# An antibody Fv against a Natrinema DUF7344 protein

The target is a DUF7344 domain-containing protein from Natrinema, possibly a single domain of it.

Target sequence: MTDSTAKQRASIPSDSVLSAVASEHRRAVLRSLDRSDENAIAVSALTELVAKALRNGAVPDDERRRIRTALHHIHLPKLEDFGLLSYDIETGQVRAATGGLDADLRALIMPHDIRE

Starting Fv, with heavy (HC) and light (LC) chains each numbered sequentially: VH: EVQLQESGPSLVKPSQTLSLTCSVTGDSVTNKIWSWIRKFPGNKLEYMGYISLLGSTYYHPSLKSRISITRDTSKNQYYLQLNSVTTEDTATYYCASLSKGVWGAGTTVTVSS VL: DIVLTQSPATLSVTPGDSVSLSCRASQSVKTYLHWYQQKSHESPRLLIKYASTRLSGIPSRFSGSGSGTDFTLSINSVETEDFGMYFCQQNKNSLVTFGGGTKLEIK

In silico complex, binder last:
């Protein structure tokens, strides 16, 4: 019997958890941090990774700026409040709160089309 | 402001089950990864495990046959159950949010006949 | 398991001295290394997160450095309230581990 279902304890996520990962921006941030070999990522570099995840291609400069602004004012603070990352505004560095995500949370942040 | 407080028995007999409660105020028990840590006589700290935002758990490999961490969202509490205790389980038990660096005051449990 | 080895086990100093406490990991933890102070009859207090980031409210005499396997907590000009136990902790993976501690005591 292959029991890879430690996540069978998976419960219905709370409204707070669902809110934290409801945004594709926030899921893309978490995926970018999870896949990075670097301990921390500059917010400018993270913006590029998120922009590419959202557009599947070239991103206009004005949209890139809007994404960076949304990360700075909305998404990074919200993820930090949940304890999922640390955002140092003074240095512009973002890092995952731990060296890895648990499997259930990783599954929730996969792109919507892939998870279907 | 997040605050954590442990409660439970101070004395448990060998072979019985140790049951502890962590009461969380200032945050929801579903909003963080919540941990149990114990400190043995001699100041050795041992991470016991966590319950995640989604309710999934992780347990220290040496404890996984005896440990259970659960929560009750309506009471805003999470729990430690440690089965078949021995005198080697005598320790001060802490609940904590490691990401926030917030720990409860700790509760000392003695396992003795 | 990632083993954290702290040295020295005990450090006896006079207030005003500057000291360094060592934590060595058995394998790289990158910068997922944190420092705690625990005084008698108190719960642990987080001082430094991610090797070098001091928490708000922690005096500037505390600083941390290092990455990978070798980490240092420095205390410049030790004050009487600084005596107690110091632990390092890593969370590079789900199995969180703690060092054995360094006792900072008055000479």

Nothing here was measured in the laboratory: all structures and effects on binding are computed predictions.

## The LC loops and CDR-H3

The first mutant combines HC K100Y in CDR-H3 with LC K30Y in CDR-L1. The starting design cannot be placed reliably on the target, so neither lysine has known partners. Predicted binding is weaker. Exchanging these positive charges for aromatic rings leaves the placement uncertain, with no contacts to explain the decline.

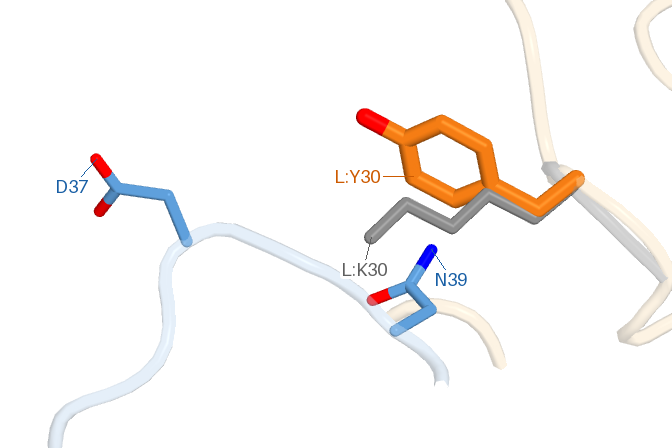
LC K30Y near target D37 and N39, with the old binder laid onto the new pose; close-ups show the old side chain in gray, the new one in orange and target residues in blue. The close-ups each come from a single predicted structure, whose polar contacts are dashed; the text counts only contacts that most of the models share.

Again from the starting design, LC K30R keeps a positive charge in CDR-L1, while LC Y50I replaces a ring in CDR-L2 with a branched aliphatic group. The old contacts are likewise unknown. This pair is predicted to be harmful. No dependable binding mode emerges, and the effect cannot be divided between the substitutions.

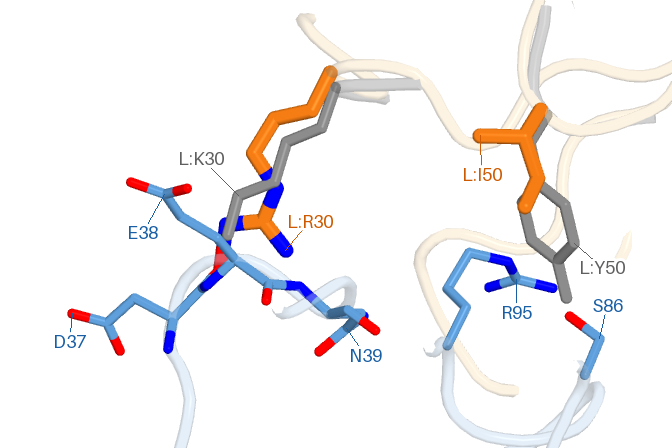
LC K30R and LC Y50I with target D37, N39, S86 and R95, the old binder laid onto the new pose.

LC T31W and LC Y50E add bulk to CDR-L1 and a negative charge to CDR-L2, at positions without established partners. The mutant is expected to be a weaker binder than the start. Its position on the target also stays unresolved, so the cause is unclear.

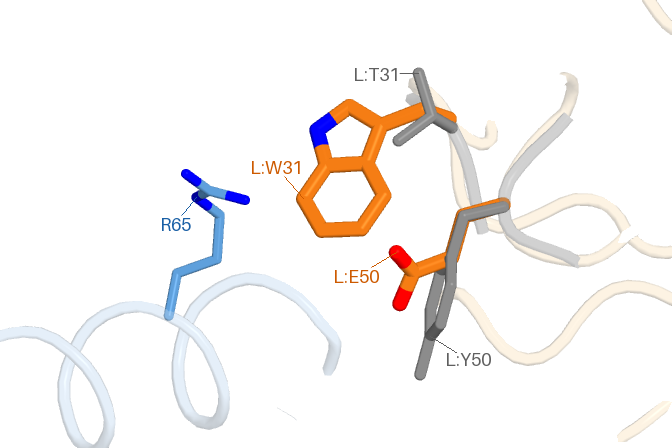
LC T31W and LC Y50E with target R65, the old binder laid onto the new pose.

In CDR-L3, LC N91T and LC S94K replace two small polar residues whose contacts are also undefined. Predicted binding is much stronger, and this becomes the best design so far. The Fv now has a credible position, with LC T91 making a backbone hydrogen bond to T98 in a target loop and LC K94 grazing the same residue. Since the bond involves the main chain, the benefit may come from how CDR-L3 is shaped, though neither substitution can be credited alone.

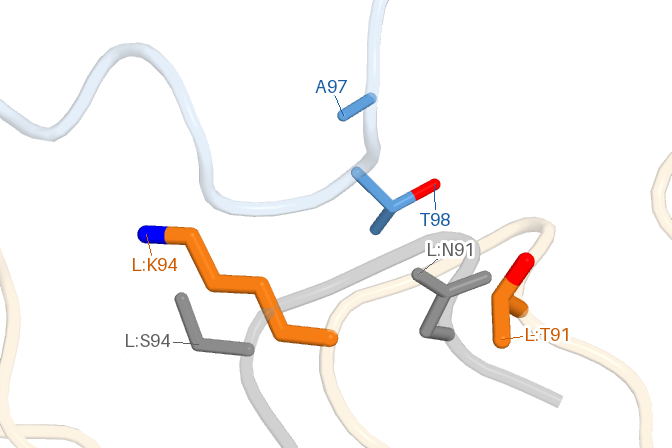
LC N91T and LC S94K beside target A97 and T98.

On this background, HC T57N alters a CDR-H2 residue with no lasting contact, and HC K100H replaces a lysine that forms a salt bridge with target D81. The pair is predicted to be helpful, and both substitutions are carried forward.

HC N57 still has no regular partner. HC H100 rests against target D81 and hydrogen-bonds to the backbone of target E80, while HC K32 takes over the salt bridge. LC T53 gains contact with target D88, although HC L53 loses target V17 and HC D27 comes close to the similarly charged target D81. A plausible reading is that histidine adds a backbone bond at this acidic stretch of helix while another lysine supplies the charge, but its effect is not isolated.

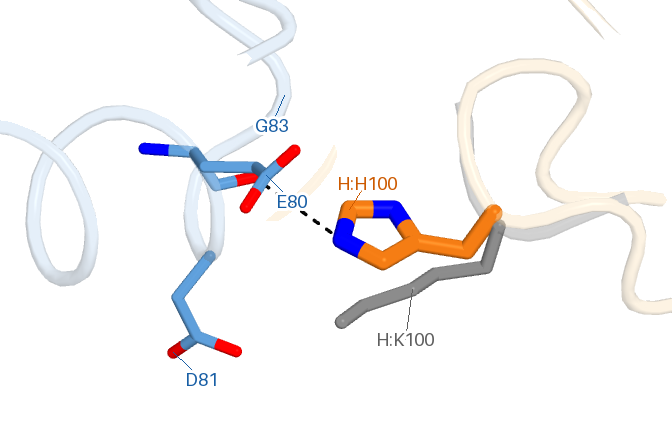
HC K100H with target E80, D81 and G83.

## CDR-H2 and the surrounding loops

HC L54 lies against target P13, D104 and L105, and LC N93 only brushes target T98. With HC L54Y and LC N93P, predicted binding is much weaker than for the best design so far. The tyrosine keeps target P13 and D104 and reaches V17, but loses L105. The proline still just brushes target T98, and HC T30 gains a hydrogen bond to target S16. The ring may fit this largely nonpolar patch less well than leucine, or proline may constrain CDR-L3 unfavorably.

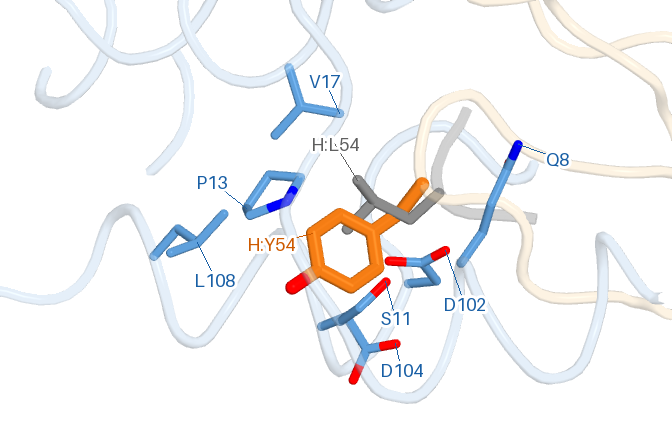
HC L54Y among target P13, V17, D102, D104 and L108.

The next mutant pairs HC Y50R with HC H100Y. The old tyrosine makes marginal contact with target G99, and the histidine lies against target D81 while bonding to the backbone of target E80. A weaker binder is expected.

HC R50 forms a salt bridge with target D102, and HC Y100 stays against target D81, now bonding to that residue's backbone. The Fv shifts, bringing HC L54 to target L108, HC S56 to target D104 and HC S99 to target G83. However, HC S52 and HC S56 lose their hydrogen bonds to target D102, and LC K49 loses its salt bridge to target E80. The new contacts apparently do not make up for those displaced.

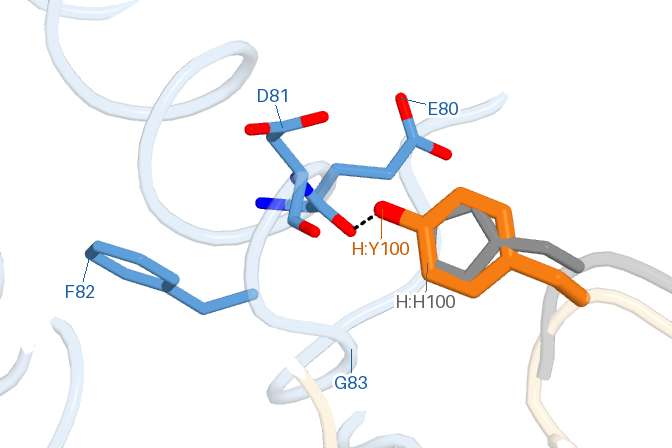
HC H100Y with target E80, D81, F82 and G83.

HC L54Y is next combined with LC T31K. The leucine contacts target P13, D104 and L105, and the threonine hydrogen-bonds to target R95. The combination is predicted to be very harmful, and the Fv can no longer be placed with confidence. A lysine facing target R95 could be repelled by it. Both mutants containing HC L54Y fare badly, which casts suspicion on the tyrosine, although each carries a second substitution.

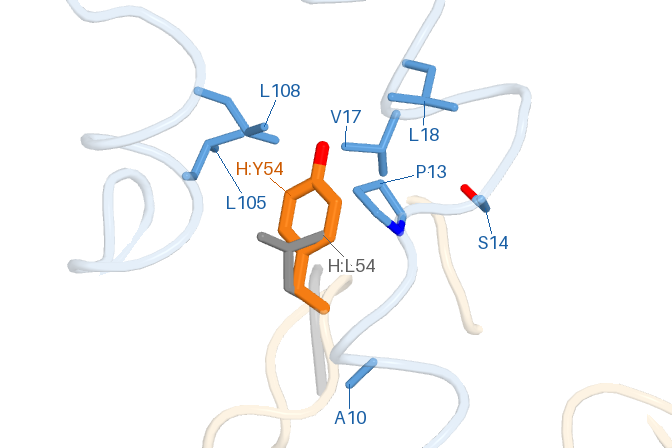
HC L54Y with target P13, V17, L105 and L108, the mutant laid onto the earlier design's pose.

HC S52D, made alone, changes a serine that hydrogen-bonds to target D102. Predicted binding becomes much weaker. The Fv adopts a different pose, in which HC D52 lies against target L108. The likely reason is that a hydroxyl can donate a hydrogen bond to the target's carboxylate, whereas a second carboxylate repels it.

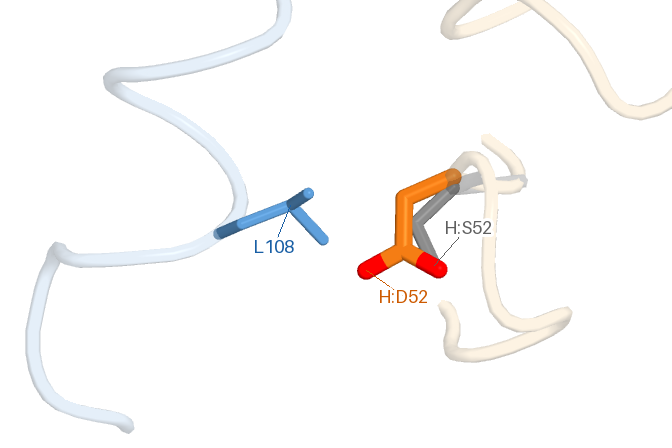
HC S52D with target L108, the old binder laid onto the new pose.

## CDR-H1, CDR-L1 and their neighbors

HC I33 in CDR-H1 lightly touches target G83, G99 and G100. The single substitution HC I33T is predicted to be harmful. The threonine keeps no consistent contact, the Fv shifts, and both HC serines lose their bonds to target D102. Relief of the like-charge approach between HC D27 and target D81 does not compensate. Isoleucine probably fills space over the glycines and helps position CDR-H2, so even a light contact can matter.

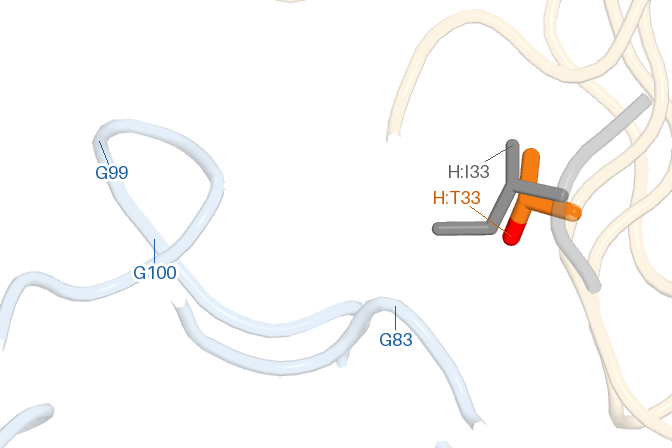
HC I33T with target G83, G99 and G100.

LC Y32I removes a tyrosine that lies against A96 in a target strand and hydrogen-bonds to its backbone. This mutant is expected to be a weaker binder. Isoleucine contacts target N39 instead, while HC Y50 settles against target G99 and HC D27 moves away from target D81. The loss probably reflects the tyrosine's reach and hydroxyl, which isoleucine cannot supply.

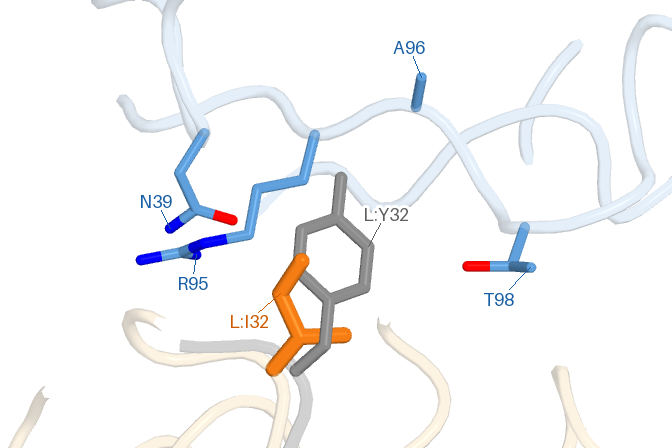
LC Y32I with target N39, R95, A96 and T98.

HC N31R and HC G55Y enlarge one residue each in CDR-H1 and CDR-H2. The asparagine hydrogen-bonds to target S16 and rests on target F82, while the glycine has no persistent partner. Predicted binding is much weaker, and no reliable pose remains. Arginine may be too long for the asparagine's site, or CDR-H2 may need the backbone freedom of glycine.

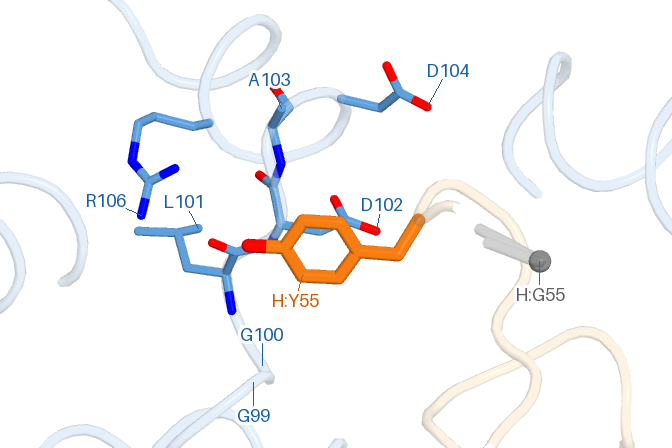
HC G55Y near target G100, D102 and D104, the mutant laid onto the earlier design's pose.

Another mutant joins HC G55Y, at that same noncontacting glycine, with LC T91H, at the residue making a backbone hydrogen bond to target T98. It is expected to be a far weaker binder.

HC Y55 reaches target R9 and A10, and LC H91 touches target T98 without the hydrogen bond. In the shifted pose, HC T30 bonds to target S16 and HC Y50 to target D102, but the HC serines release D102 and LC Y32 loses its bond to target A96. Added bulk at either position may push the Fv out of register. Both HC G55Y mutants do poorly, though neither isolates that substitution.

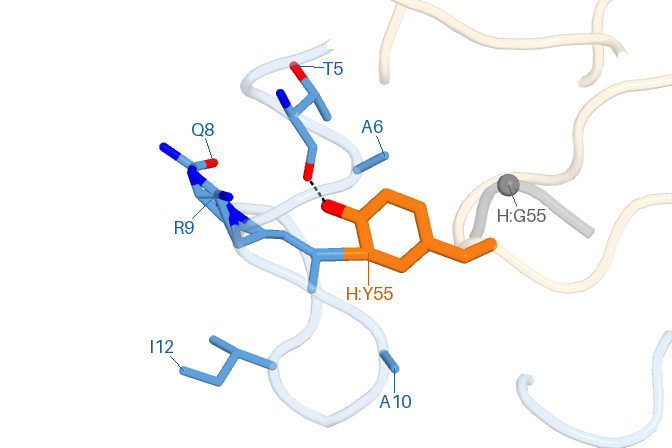
HC G55Y with target Q8, R9, A10 and I12.

LC Y32W and LC Y50L change two tyrosines facing the target's strands. LC Y32 contacts and bonds to target A96, and LC Y50 lies across target S86 and R95. The pair is predicted to be highly harmful, and the binding mode becomes uncertain. Tryptophan, like isoleucine before it, lacks the hydroxyl, and leucine offers no flat ring to lie against the arginine. Either loss could contribute.

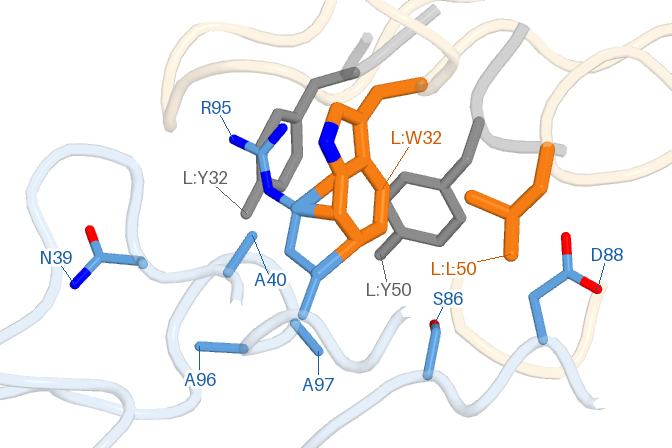
LC Y32W and LC Y50L with target S86, D88, R95 and A96.

## CDR-H3 and the adjoining surface

HC S99 makes only glancing contact with target G83. With HC S99N alone, predicted binding is stronger, and the mutant becomes the best design so far. The asparagine hydrogen-bonds to the backbones of target G83 and T98 and lies against target A97. HC Y50 closes on target G99, and HC H100 trades its packing against target D81 for a bond to that residue's backbone. The longer amide, able to both donate and accept hydrogen bonds, seems to bridge two target loops that serine cannot span.

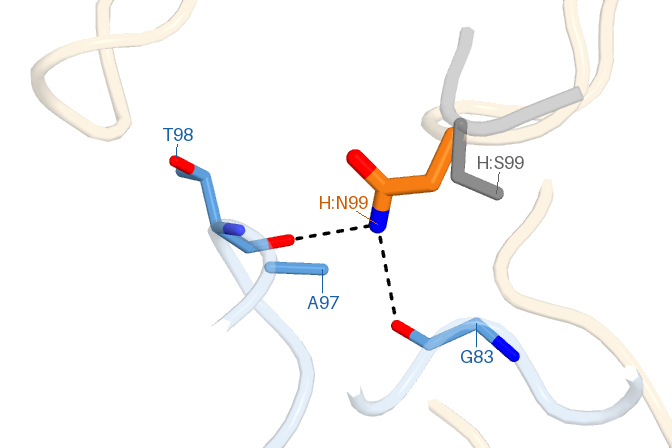
HC S99N with target G83, A97 and T98.

HC Y50Q and HC L98T then replace a ring resting on target G99 and a leucine that skims target T98 and G99. Predicted binding is much weaker, so neither is kept. HC Q50 only grazes the glycine, and HC T98 has no stable contact. New contacts from HC I33 to target G100, HC N99 to target G83 and LC K49 to target S86 do not offset this. The glycine-rich loop probably needs cover from larger, less polar side chains, although the two effects cannot be separated.

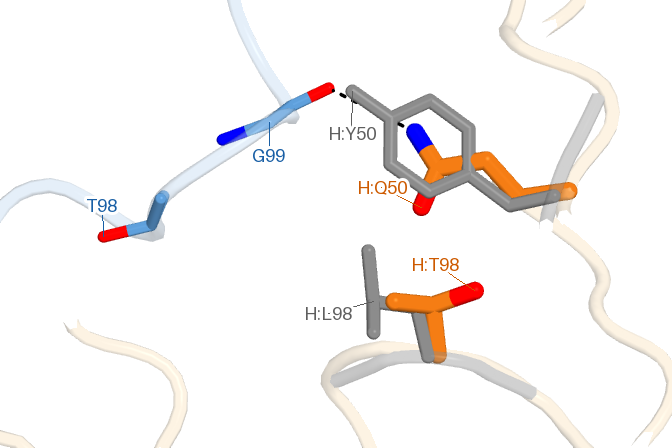
HC Y50Q and HC L98T with target T98 and G99.

## What the target asks of a binder

The best design overall carries HC T57N, S99N and K100H with LC N91T and S94K. It is expected to be a much stronger binder than the start, and its interface is modelled with confidence.

Final sequence: VH: EVQLQESGPSLVKPSQTLSLTCSVTGDSVTNKIWSWIRKFPGNKLEYMGYISLLGSNYYHPSLKSRISITRDTSKNQYYLQLNSVTTEDTATYYCASLNHGVWGAGTTVTVSS VL: DIVLTQSPATLSVTPGDSVSLSCRASQSVKTYLHWYQQKSHESPRLLIKYASTRLSGIPSRFSGSGSGTDFTLSINSVETEDFGMYFCQQTKNKLVTFGGGTKLEIK

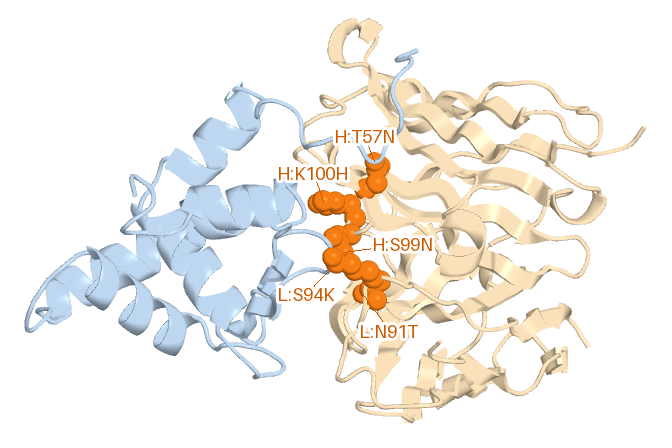
The whole final complex, with the target in pale blue, the binder in pale orange and the side chains that differ from the start as orange spheres.

The predictions favor compact polar residues that reach the target's backbone: HC N99 at G83 and T98, HC H100 at E80 and D81, and LC T91 at T98. They also favor a tyrosine at LC 32, bonding to target A96. On the target's acidic side chains, they favor the small hydroxyls of HC S52 and S56 at D102, and the positive charges of HC K32 at D81 and LC K49 at E80.

Nonpolar cover completes the modelled interface. HC L53 meets target F82 and L84, HC L54 meets target P13, V17 and L105, and HC I33 and Y50 sit by the glycine-rich loop. At the edges, HC N31 bonds to target S16, while LC T31 and Y50 engage target R95.

The clearest things to avoid, each tested alone, are a negative charge at HC 52, a smaller polar residue at HC 33 and an aliphatic replacement for LC Y32. Evidence from paired substitutions also argues against bulky rings at HC 54, HC 55 and LC 91, and against changing HC Y50 or LC Y50. Throughout, the predictions favor additions that preserve the existing hydrogen bonds over new contacts that displace them.